Antibody Fv variants at a charged surface of MazF3

The site on the target, the endoribonuclease MazF3, posed a mixed chemical problem: acidic and basic side chains lay among small nonpolar groups and exposed backbone. An antibody covering such a surface had to compensate for the water it displaced from polar atoms. All structures and effects described here came from computation, not from experiment.

Target sequence: MRPIHIAQLDKARPVLILTREVVRPHLTNVTVAPITTTVRGLATEVPVDAVNGLNQPSVVSCDNTQTIPVCDLGRQIGYLLASQEPALAEAIGNAFDLDWVVA

Starting Fv: VH: QVQLVQSGAEVKKPGASVKVSCKAFGYTFTGYKMHWVRQAPGQGLEWVGWIRIVNGKTNYAQKFQGRVTMTRDTSISTAYMELSRLRSDDTAVYYCAREDPEYMYFGIWGQGTMVTVSS VL: DIQMTQSPSSVSASVGDRVTIACRASESVEDFVNWYQQRPGKAPQLLIYAASNLYSGVPSRFSGSGSGTDFTLTINSLQPEDFATYYCQQTLSTRVTFGGGTKLEIK

Predicted starting complex, target first:
């Protein structure tokens, strides 16, 4: 399950870790998507709530992904569930205008 | 043992600059932010700013913007704070403090450096 | 910037008393509030972090509570070594702010 942490962005905010867990120990930076209570209803948002460790209903904002130094990554507060990963993949695809490629 | 050791007391005239050093021991210097906090005689704690050691990015309190410069030298594990155009109300003890990245508290403080600006 | 307002500015109390110090933020800081003790002539020392967590080595007579905008530091059974000034601090913002301080004097 993909971890959710506090991170020091414009202020201390929950973030979803996008960087693969197996490589994180070897990197000085981590790529994250911020989690916000400001819901816009966009196809680039993934709903998250208390099941994921949030105090309020929130969304992962895939339009606002950013890469931060590991020293700005704070404590873990929860997880994105495996059942939510398809929604994340779709939101990321929408955020970066990715096309399907048929093999 | 984790500790922060600051440079000695300074006496300056108005209009001069001062540069205070803070040497880190016992931990990975680049893994943390360093804060500077000052305290005028008989007064409370006043946050001056922070520097992210790994990349040198800074954030300053609005009051000090344009007069303070924070730097670091990772080869000697030392952070610096320089305050320019000094005036008598800059007389204070200046502390460095390390921020814990998990909970954002200041668990480790330097001993303080007294800077006196006499008119 | 987020303002932190401490009250009272000073208090006199006797050994064994229960003392309560309040801190109010101008906007929600969630639980990103820390409390520090500063003895005369010394650097501040951390007591409480994340509103209510006792820092390692701090006596259990210290406790913290609150979330959002209203926070409290409590000292149960005041001891002579607790003569000091106490500061709250918010770290939700990238621009850190401290409260004005509360000076605790032992009668």
């Amino acid at each position: 399950m993909r971890p959710i942490h506090i991170a020091q962005l414009d202020k201390a905010r929950p973030v979803l870790i996008l960087t693969r867990e197996v490589v994180r120990p070897h990197l000085t930076n981590v790529t994250v998507a911020p989690i916000t209570t400001t819901v816009r209803g966009l196809a680039t948002e993934v709903p998250v709530d208390a099941v994921n460790g949030l105090n309020q209903p929130s969304v992962v904002s895939c339009d606002n992904t950013q890469t931060i130094p590991v020293c700005d990554l704070g404590r873990q507060i929860g997880y994105l569930l495996a059942s939510q990963e398809p929604a994340l993949a779709e939101a990321i695809g929408n955020a970066f205008d990715l096309d399907w490629v048929v093999a | 043992q984790v500790q922060l050791v600051q440079s000695g007391a300074e006496v300056k005239k108005p209009g001069a600059s001062v540069k205070v050093s803070c040497k880190a021991f016992g931990y990975t210097f680049t893994g943390y932010k360093m804060h500077w906090v000052r305290q005028a005689p008989g007064q409370g704690l006043e946050w001056v700013g922070w520097i992210r050691i790994v990349n040198g990015k800074t954030n300053y309190a609005q009051k000090f913007q344009g007069r303070v410069t924070m730097t670091r030298d990772t080869s000697i594990s030392t952070a610096y704070m320089e305050l320019s155009r000094l005036r008598s109300d800059d007389t204070a003890v200046y502390y460095c403090a390390r921020e814990d990245p998990e909970y954002m508290y200041f668990g480790i403080w330097g001993q303080g450096t007294m800077v006196t600006v006499s008119s | 910037d987020i303002q932190m307002t401490q009250s009272p500015s000073s208090v006199s109390a006797s050994v064994g008393d229960r003392v309560t110090i309040a801190c109010r933020a101008s906007e929600s800081v969630e639980d990103f509030v820390n409390w520090y003790q500063q003895r005369p002539g010394k650097a501040p020392q951390l007591l409480i972090y994340a509103a209510s967590n006792l820092y390692s080595g701090v006596p259990s007579r210290f406790s913290g509570s609150g979330s959002g905008t209203d926070f409290t530091l409590t000292i149960n059974s005041l001891q002579p070594e607790d003569f000091a000034t106490y500061y709250c601090q918010q770290t939700l913002s990238t621009r850190v702010t401290f409260g004005g301080g509360t000076k605790l004097e032992i009668k």

Numbering ran sequentially along each chain. Antibody residues are labelled heavy or light, and all others belong to the target. Each design was built on and compared with the best so far, termed the incumbent.

(1) The replacements heavy E102Y and M104W altered CDR-H3, where the glutamate had rested against Arg75 and the methionine against Gln8 and Ala12. The pair was predicted to diminish binding, and the starting Fv remained the incumbent. No reliable bound structure emerged. The larger aromatic groups may have crowded the interface, but neither could be blamed individually.

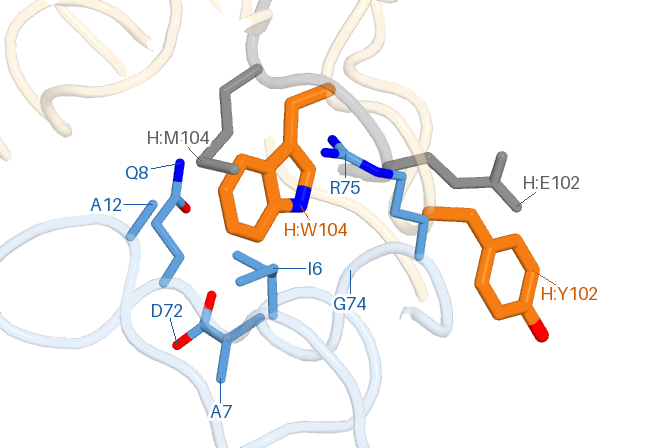
Heavy E102Y and M104W near target Gln8, Ala12 and Arg75, with old side chains in gray, new ones in orange and target residues in blue. The close-ups each come from a single predicted structure, whose polar contacts are dashed; some don't hold up in repeat predictions, and the text doesn't count them.

(2) Heavy R52H replaced a CDR-H2 arginine that had lain against Pro69 and Cys71 and formed a salt bridge with Asp72. This design was predicted to boost binding and became the incumbent. The histidine contacted Pro69 and both packed against and hydrogen-bonded to Asp72. A compact polar ring probably suited this patch better than a long, flexible cation.

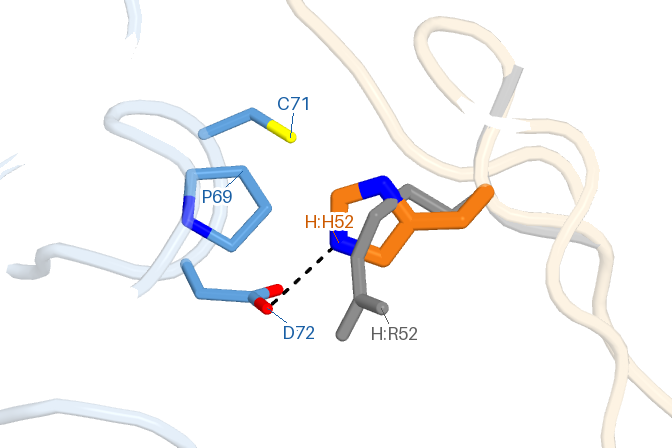
Heavy R52H beside target Pro69, Cys71 and Asp72.

(3) Light D31L was combined with light T91V. The aspartate had only grazed Arg75, and the threonine had made no persistent target contact. These replacements were predicted to diminish binding greatly and were dropped. The complex could not be modelled with confidence, so contacts offered no explanation, although removing an acid near Arg75 may have contributed.

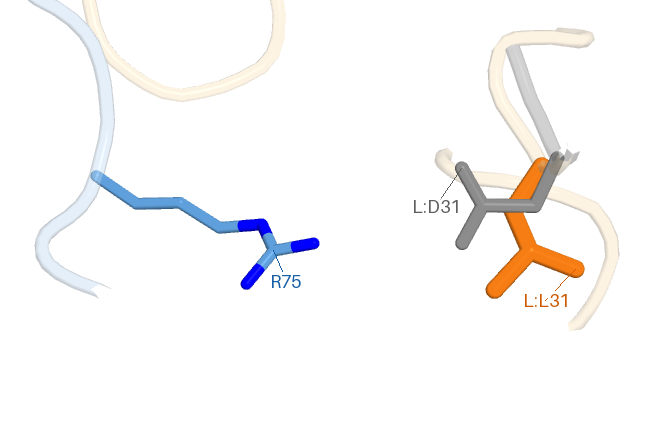
Light D31L beside target Arg75.

(4) Heavy K33S and E102Y changed a lysine that had formed a salt bridge with Asp72 and a glutamate that had met Arg75 through packing and a backbone hydrogen bond. Predicted binding was sharply diminished, and the incumbent stood. No dependable pose was obtained. Loss of the charge pair was a plausible cause, as was the tyrosine shared with design 1.

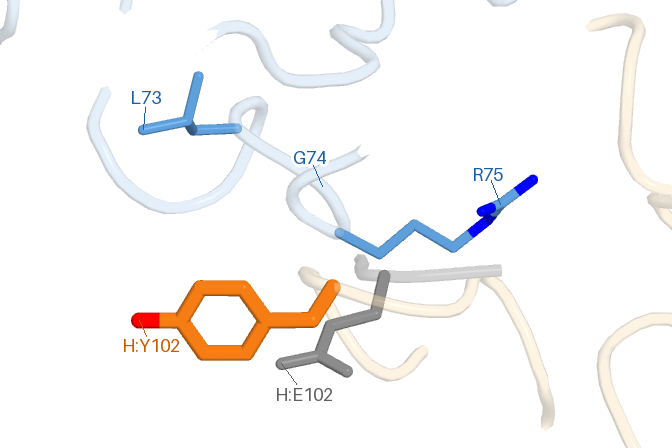
Heavy E102Y near target Leu73, Gly74 and Arg75.

(5) Light L92F and S93D altered adjacent CDR-L3 positions. The leucine had touched Lys11 and shared a backbone hydrogen bond with Ala12, while the serine had no regular partner. Together they were predicted to boost binding greatly, and both were carried forward. The phenylalanine kept those contacts and added packing against Ala12, and the aspartate formed a salt bridge with Lys11. Light Glu27 also paired with Lys11, and light Thr94 gained packing and a backbone hydrogen bond with Asp10. Broader nonpolar contact and complementary charge probably secured this target loop, though their contributions were not separated.

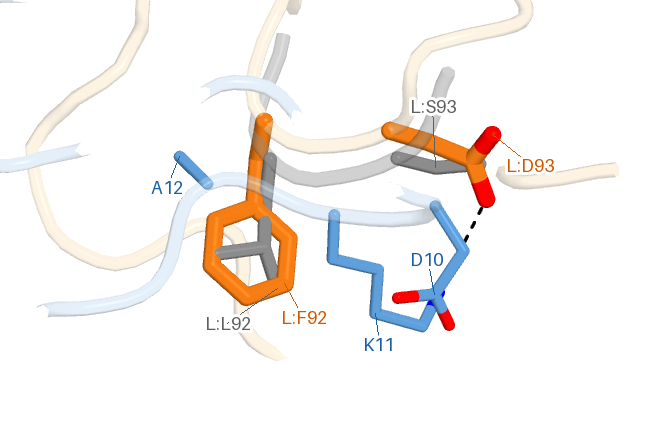
Light L92F and S93D beside target Asp10, Lys11 and Ala12.

(6) Heavy H52R and light F92L restored the starting residues. The histidine had contacted Pro69, Cys71 and Asp72, and the phenylalanine Lys11 and Ala12. The reversions were predicted to diminish binding severely and were not kept. Arginine regained its salt bridge with Asp72, but leucine held only the backbone bond to Ala12, and light Asp93 lost its salt bridge with Lys11. The phenyl ring may therefore have helped to position its acidic neighbour.

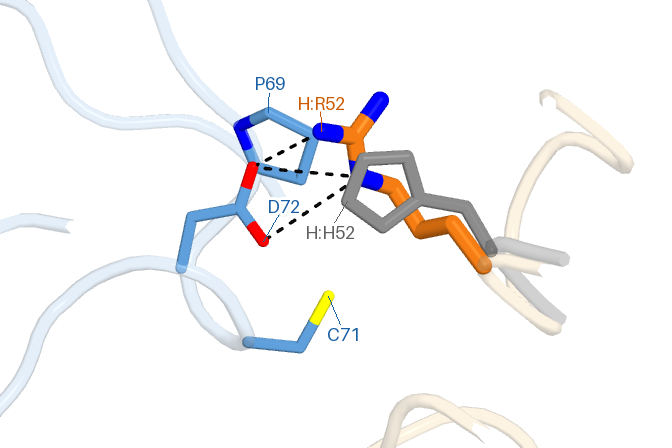
Heavy H52R beside target Pro69, Cys71 and Asp72.

(7) Heavy Y32S replaced a tyrosine that had brushed Cys71, and light D31N an aspartate that, in this incumbent, had formed a salt bridge with Arg75. The prediction was for greatly diminished binding, so the design was set aside. The serine still brushed Cys71, while the asparagine only skimmed Arg75. Heavy Val54 gained contact with Cys71, and heavy His52 lost its packing against Asp72. Neutralizing the aspartate seemed the likelier cause, consistent with design 3, but was never tested alone.

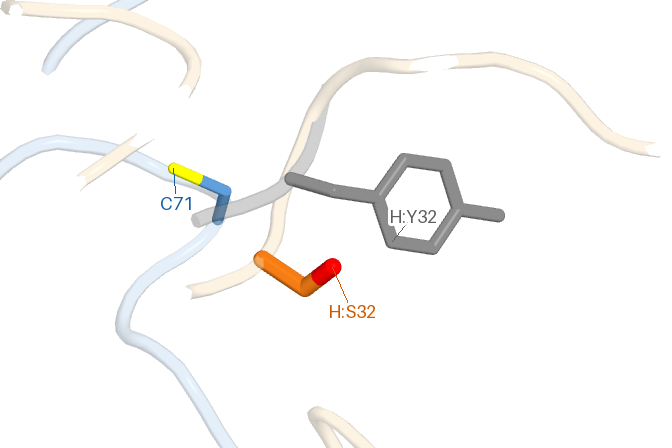
Heavy Y32S near target Cys71.

(8) Light F32W enlarged a CDR-L1 ring that had sat against Ile6 and Ala12. This single replacement was predicted to diminish binding greatly and was discarded. Tryptophan retained those partners and reached Arg75, while heavy His52 lost contact with Cys71. The bulkier ring may have shifted the Fv at a cost to its fit elsewhere.

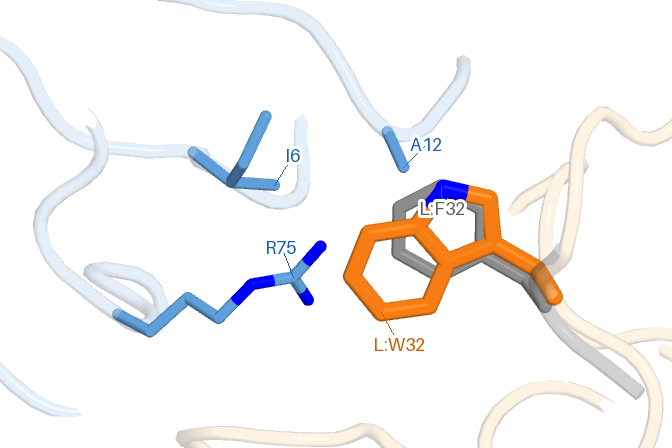
Light F32W among target Ile6, Ala12 and Arg75.

(9) Heavy D100N and light V29I changed residues that had lacked any sustained contact with the target. The design was predicted to boost binding and took over as the incumbent. Neither new residue engaged the target steadily, although light Thr94 gained packing against Gln8. The contacts did little to explain the result, which may have reflected an indirect adjustment of loop shape.

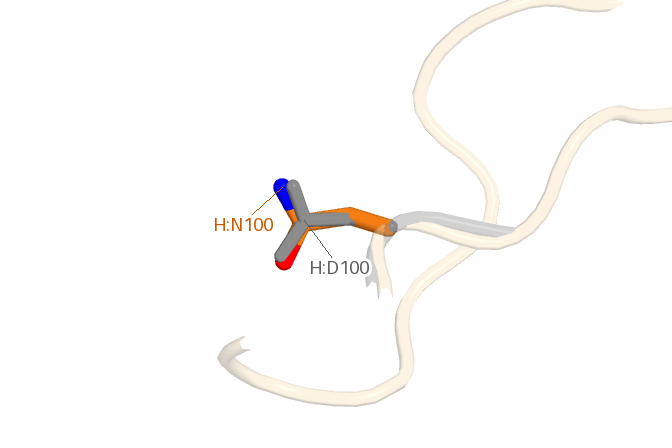
Heavy D100N, with no target residue near enough to be drawn.

(10) Heavy N55L and Y103E replaced an asparagine at the fringe of Pro69 and a tyrosine that had lain against Arg75. Modelled binding was greatly diminished, leaving the incumbent in place. The leucine packed against Pro69, and the glutamate formed a salt bridge with Arg75. Elsewhere, hydrogen bonds to Gln8 were rearranged, and packing was lost between heavy His52 and Asp72 and between heavy Val54 and Thr28. The new charge pair may have been a poor substitute for an aromatic face against the arginine, though the leucine could also have been responsible.

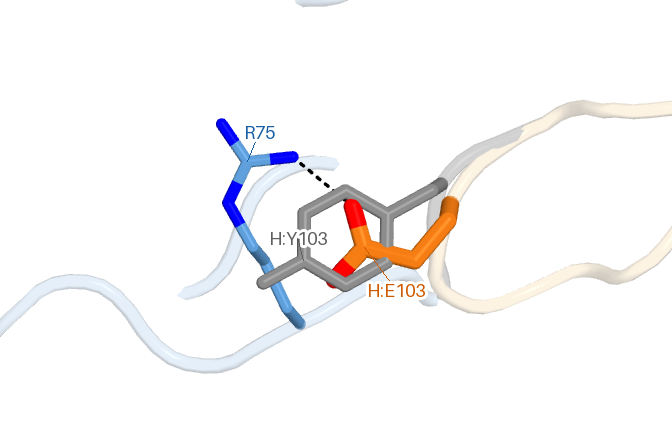
Heavy Y103E beside target Arg75.

(11) Heavy H52R was made alone, removing the ring that had touched Pro69, Cys71 and Asp72 and hydrogen-bonded to the last. It was predicted to diminish binding, and histidine was retained. Arginine again contacted Pro69 and Cys71 and paired with Asp72. Gln8 exchanged its contacts with light Thr91 and Thr94 for hydrogen bonds to heavy Lys33 and Glu99, and heavy Val54 left Thr28. As in design 2, fit appeared to matter more here than charge.

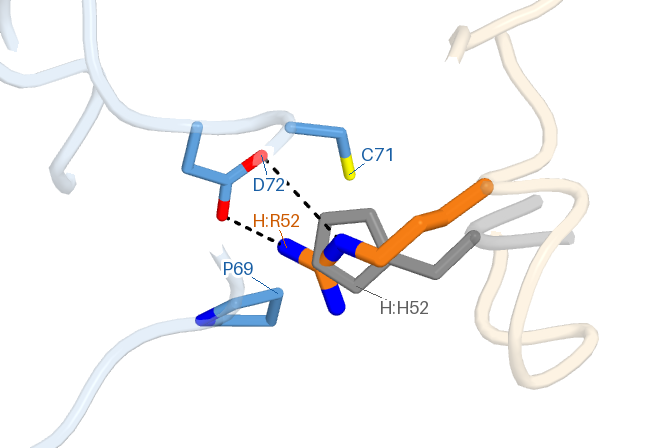
Heavy H52R near target Pro69, Cys71 and Asp72.

(12) Heavy Y103K and light D93N replaced the tyrosine against Arg75 and the aspartate paired with Lys11. Predicted to diminish binding substantially, the combination was rejected. The lysine found no stable partner, the asparagine only grazed Asp10 and Lys11, and Gln8 again traded light-chain for heavy-chain contacts. Lost aromatic packing, like charges near Arg75 and the missing salt bridge could each have contributed.

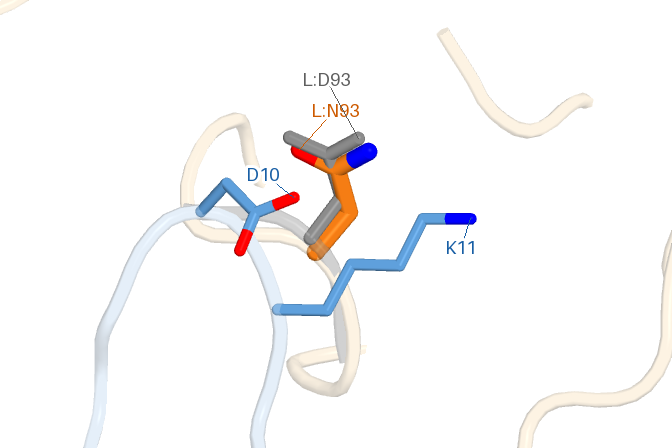
Light D93N beside target Asp10 and Lys11.

(13) Light F92Y was paired with light T94P. The phenylalanine had covered Lys11 and Ala12, while the threonine had touched Gln8 and Asp10 and bonded to the Asp10 backbone. The replacements were predicted to diminish binding and were not adopted. Tyrosine kept the Lys11 contact and the backbone bond to Ala12 but no longer packed against Ala12, and light Glu27 lost its salt bridge with Lys11. Proline retained only packing against Asp10. Its lack of an amide hydrogen and its restricted backbone offered likely reasons for the missing hydrogen bond.

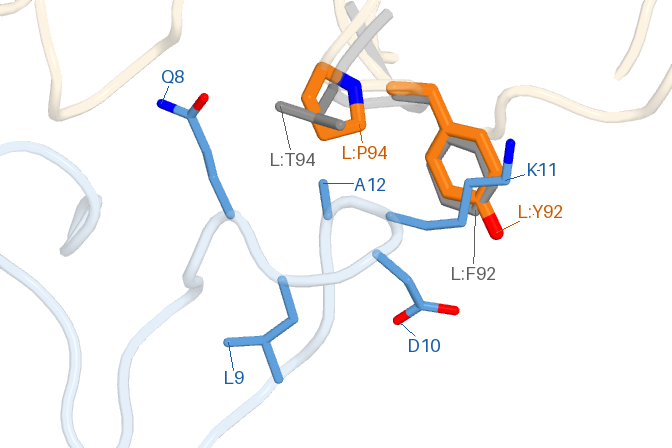
Light F92Y and T94P along target Gln8 to Ala12.

(14) Light F92L and T94P changed the same phenylalanine, against Lys11 and Ala12, and the same threonine, against Gln8 and Asp10. Predicted binding was again diminished, and the incumbent held. Leucine kept the contacts that tyrosine had kept, and proline again lacked the bond to Asp10. Heavy Met104 gained contact with Ala12, but heavy His52 left Pro69 and light Thr91 lost its bond to Gln8. The shared proline was a plausible cause, although both designs also gave up packing between light position 92 and Ala12.

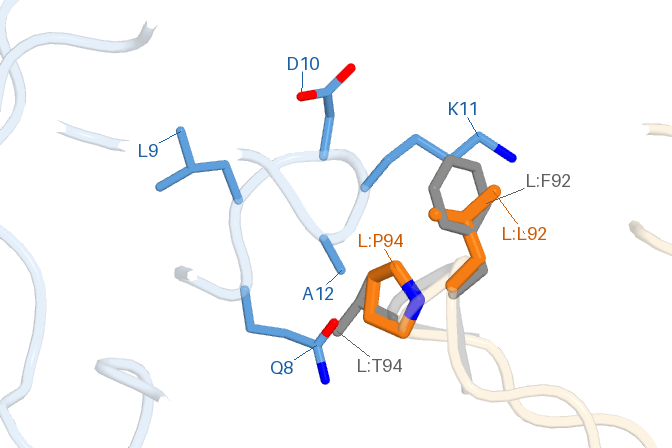
Light F92L and T94P along target Gln8 to Ala12.

(15) Light T91F replaced a threonine that had been linked to Gln8 by a backbone hydrogen bond. The change was predicted to diminish binding greatly and was not retained. Phenylalanine made only marginal contact with Gln8, which lost light Thr94 and bonded instead to heavy Lys33 and Glu99. Heavy Val54 also parted from Thr28. The position probably had too little room for a ring.

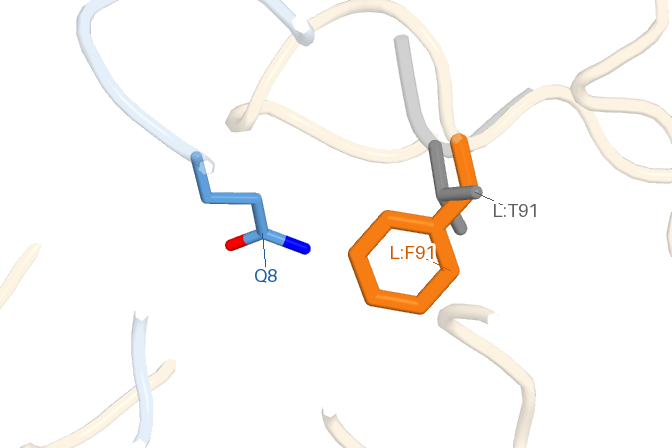
Light T91F beside target Gln8.

Design 9 was the best overall and was predicted to boost binding greatly relative to the start, with a confidently modelled interface. It carried heavy R52H and D100N and light V29I, L92F and S93D.

Final Fv: VH: QVQLVQSGAEVKKPGASVKVSCKAFGYTFTGYKMHWVRQAPGQGLEWVGWIHIVNGKTNYAQKFQGRVTMTRDTSISTAYMELSRLRSDDTAVYYCARENPEYMYFGIWGQGTMVTVSS VL: DIQMTQSPSSVSASVGDRVTIACRASESIEDFVNWYQQRPGKAPQLLIYAASNLYSGVPSRFSGSGSGTDFTLTINSLQPEDFATYYCQQTFDTRVTFGGGTKLEIK

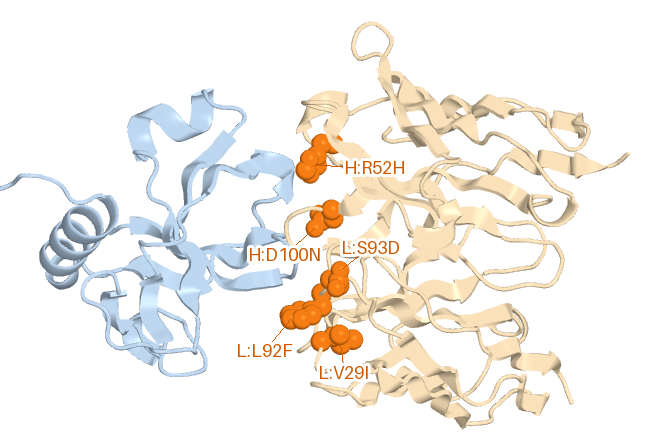
The whole final complex, with the target in pale blue, the Fv in pale orange and side chains that differ from the start as orange spheres.

In the light chain, the predictions favored a close fit to the target segment from Ile6 to Ala12. This meant phenylalanines at light 32 and 92, acids at light 27 and 93 facing Lys11, and small threonines at light 91 and 94, with backbone hydrogen bonds to Gln8 and Asp10. Around Pro69, Cys71 and Asp72, they favored histidine over arginine at heavy 52, with heavy Lys33 supplying the positive charge. Near Arg75, they favored keeping heavy Glu102, the aromatic heavy Tyr103 and the acidic light Asp31. Single replacements argued directly against arginine at heavy 52, tryptophan at light 32 and phenylalanine at light 91. The other preferences rested on modelled contacts or paired replacements, as did the case for avoiding proline at light 94, neutral residues at light 31 and 93, and added aromatic bulk at heavy 102 and 104.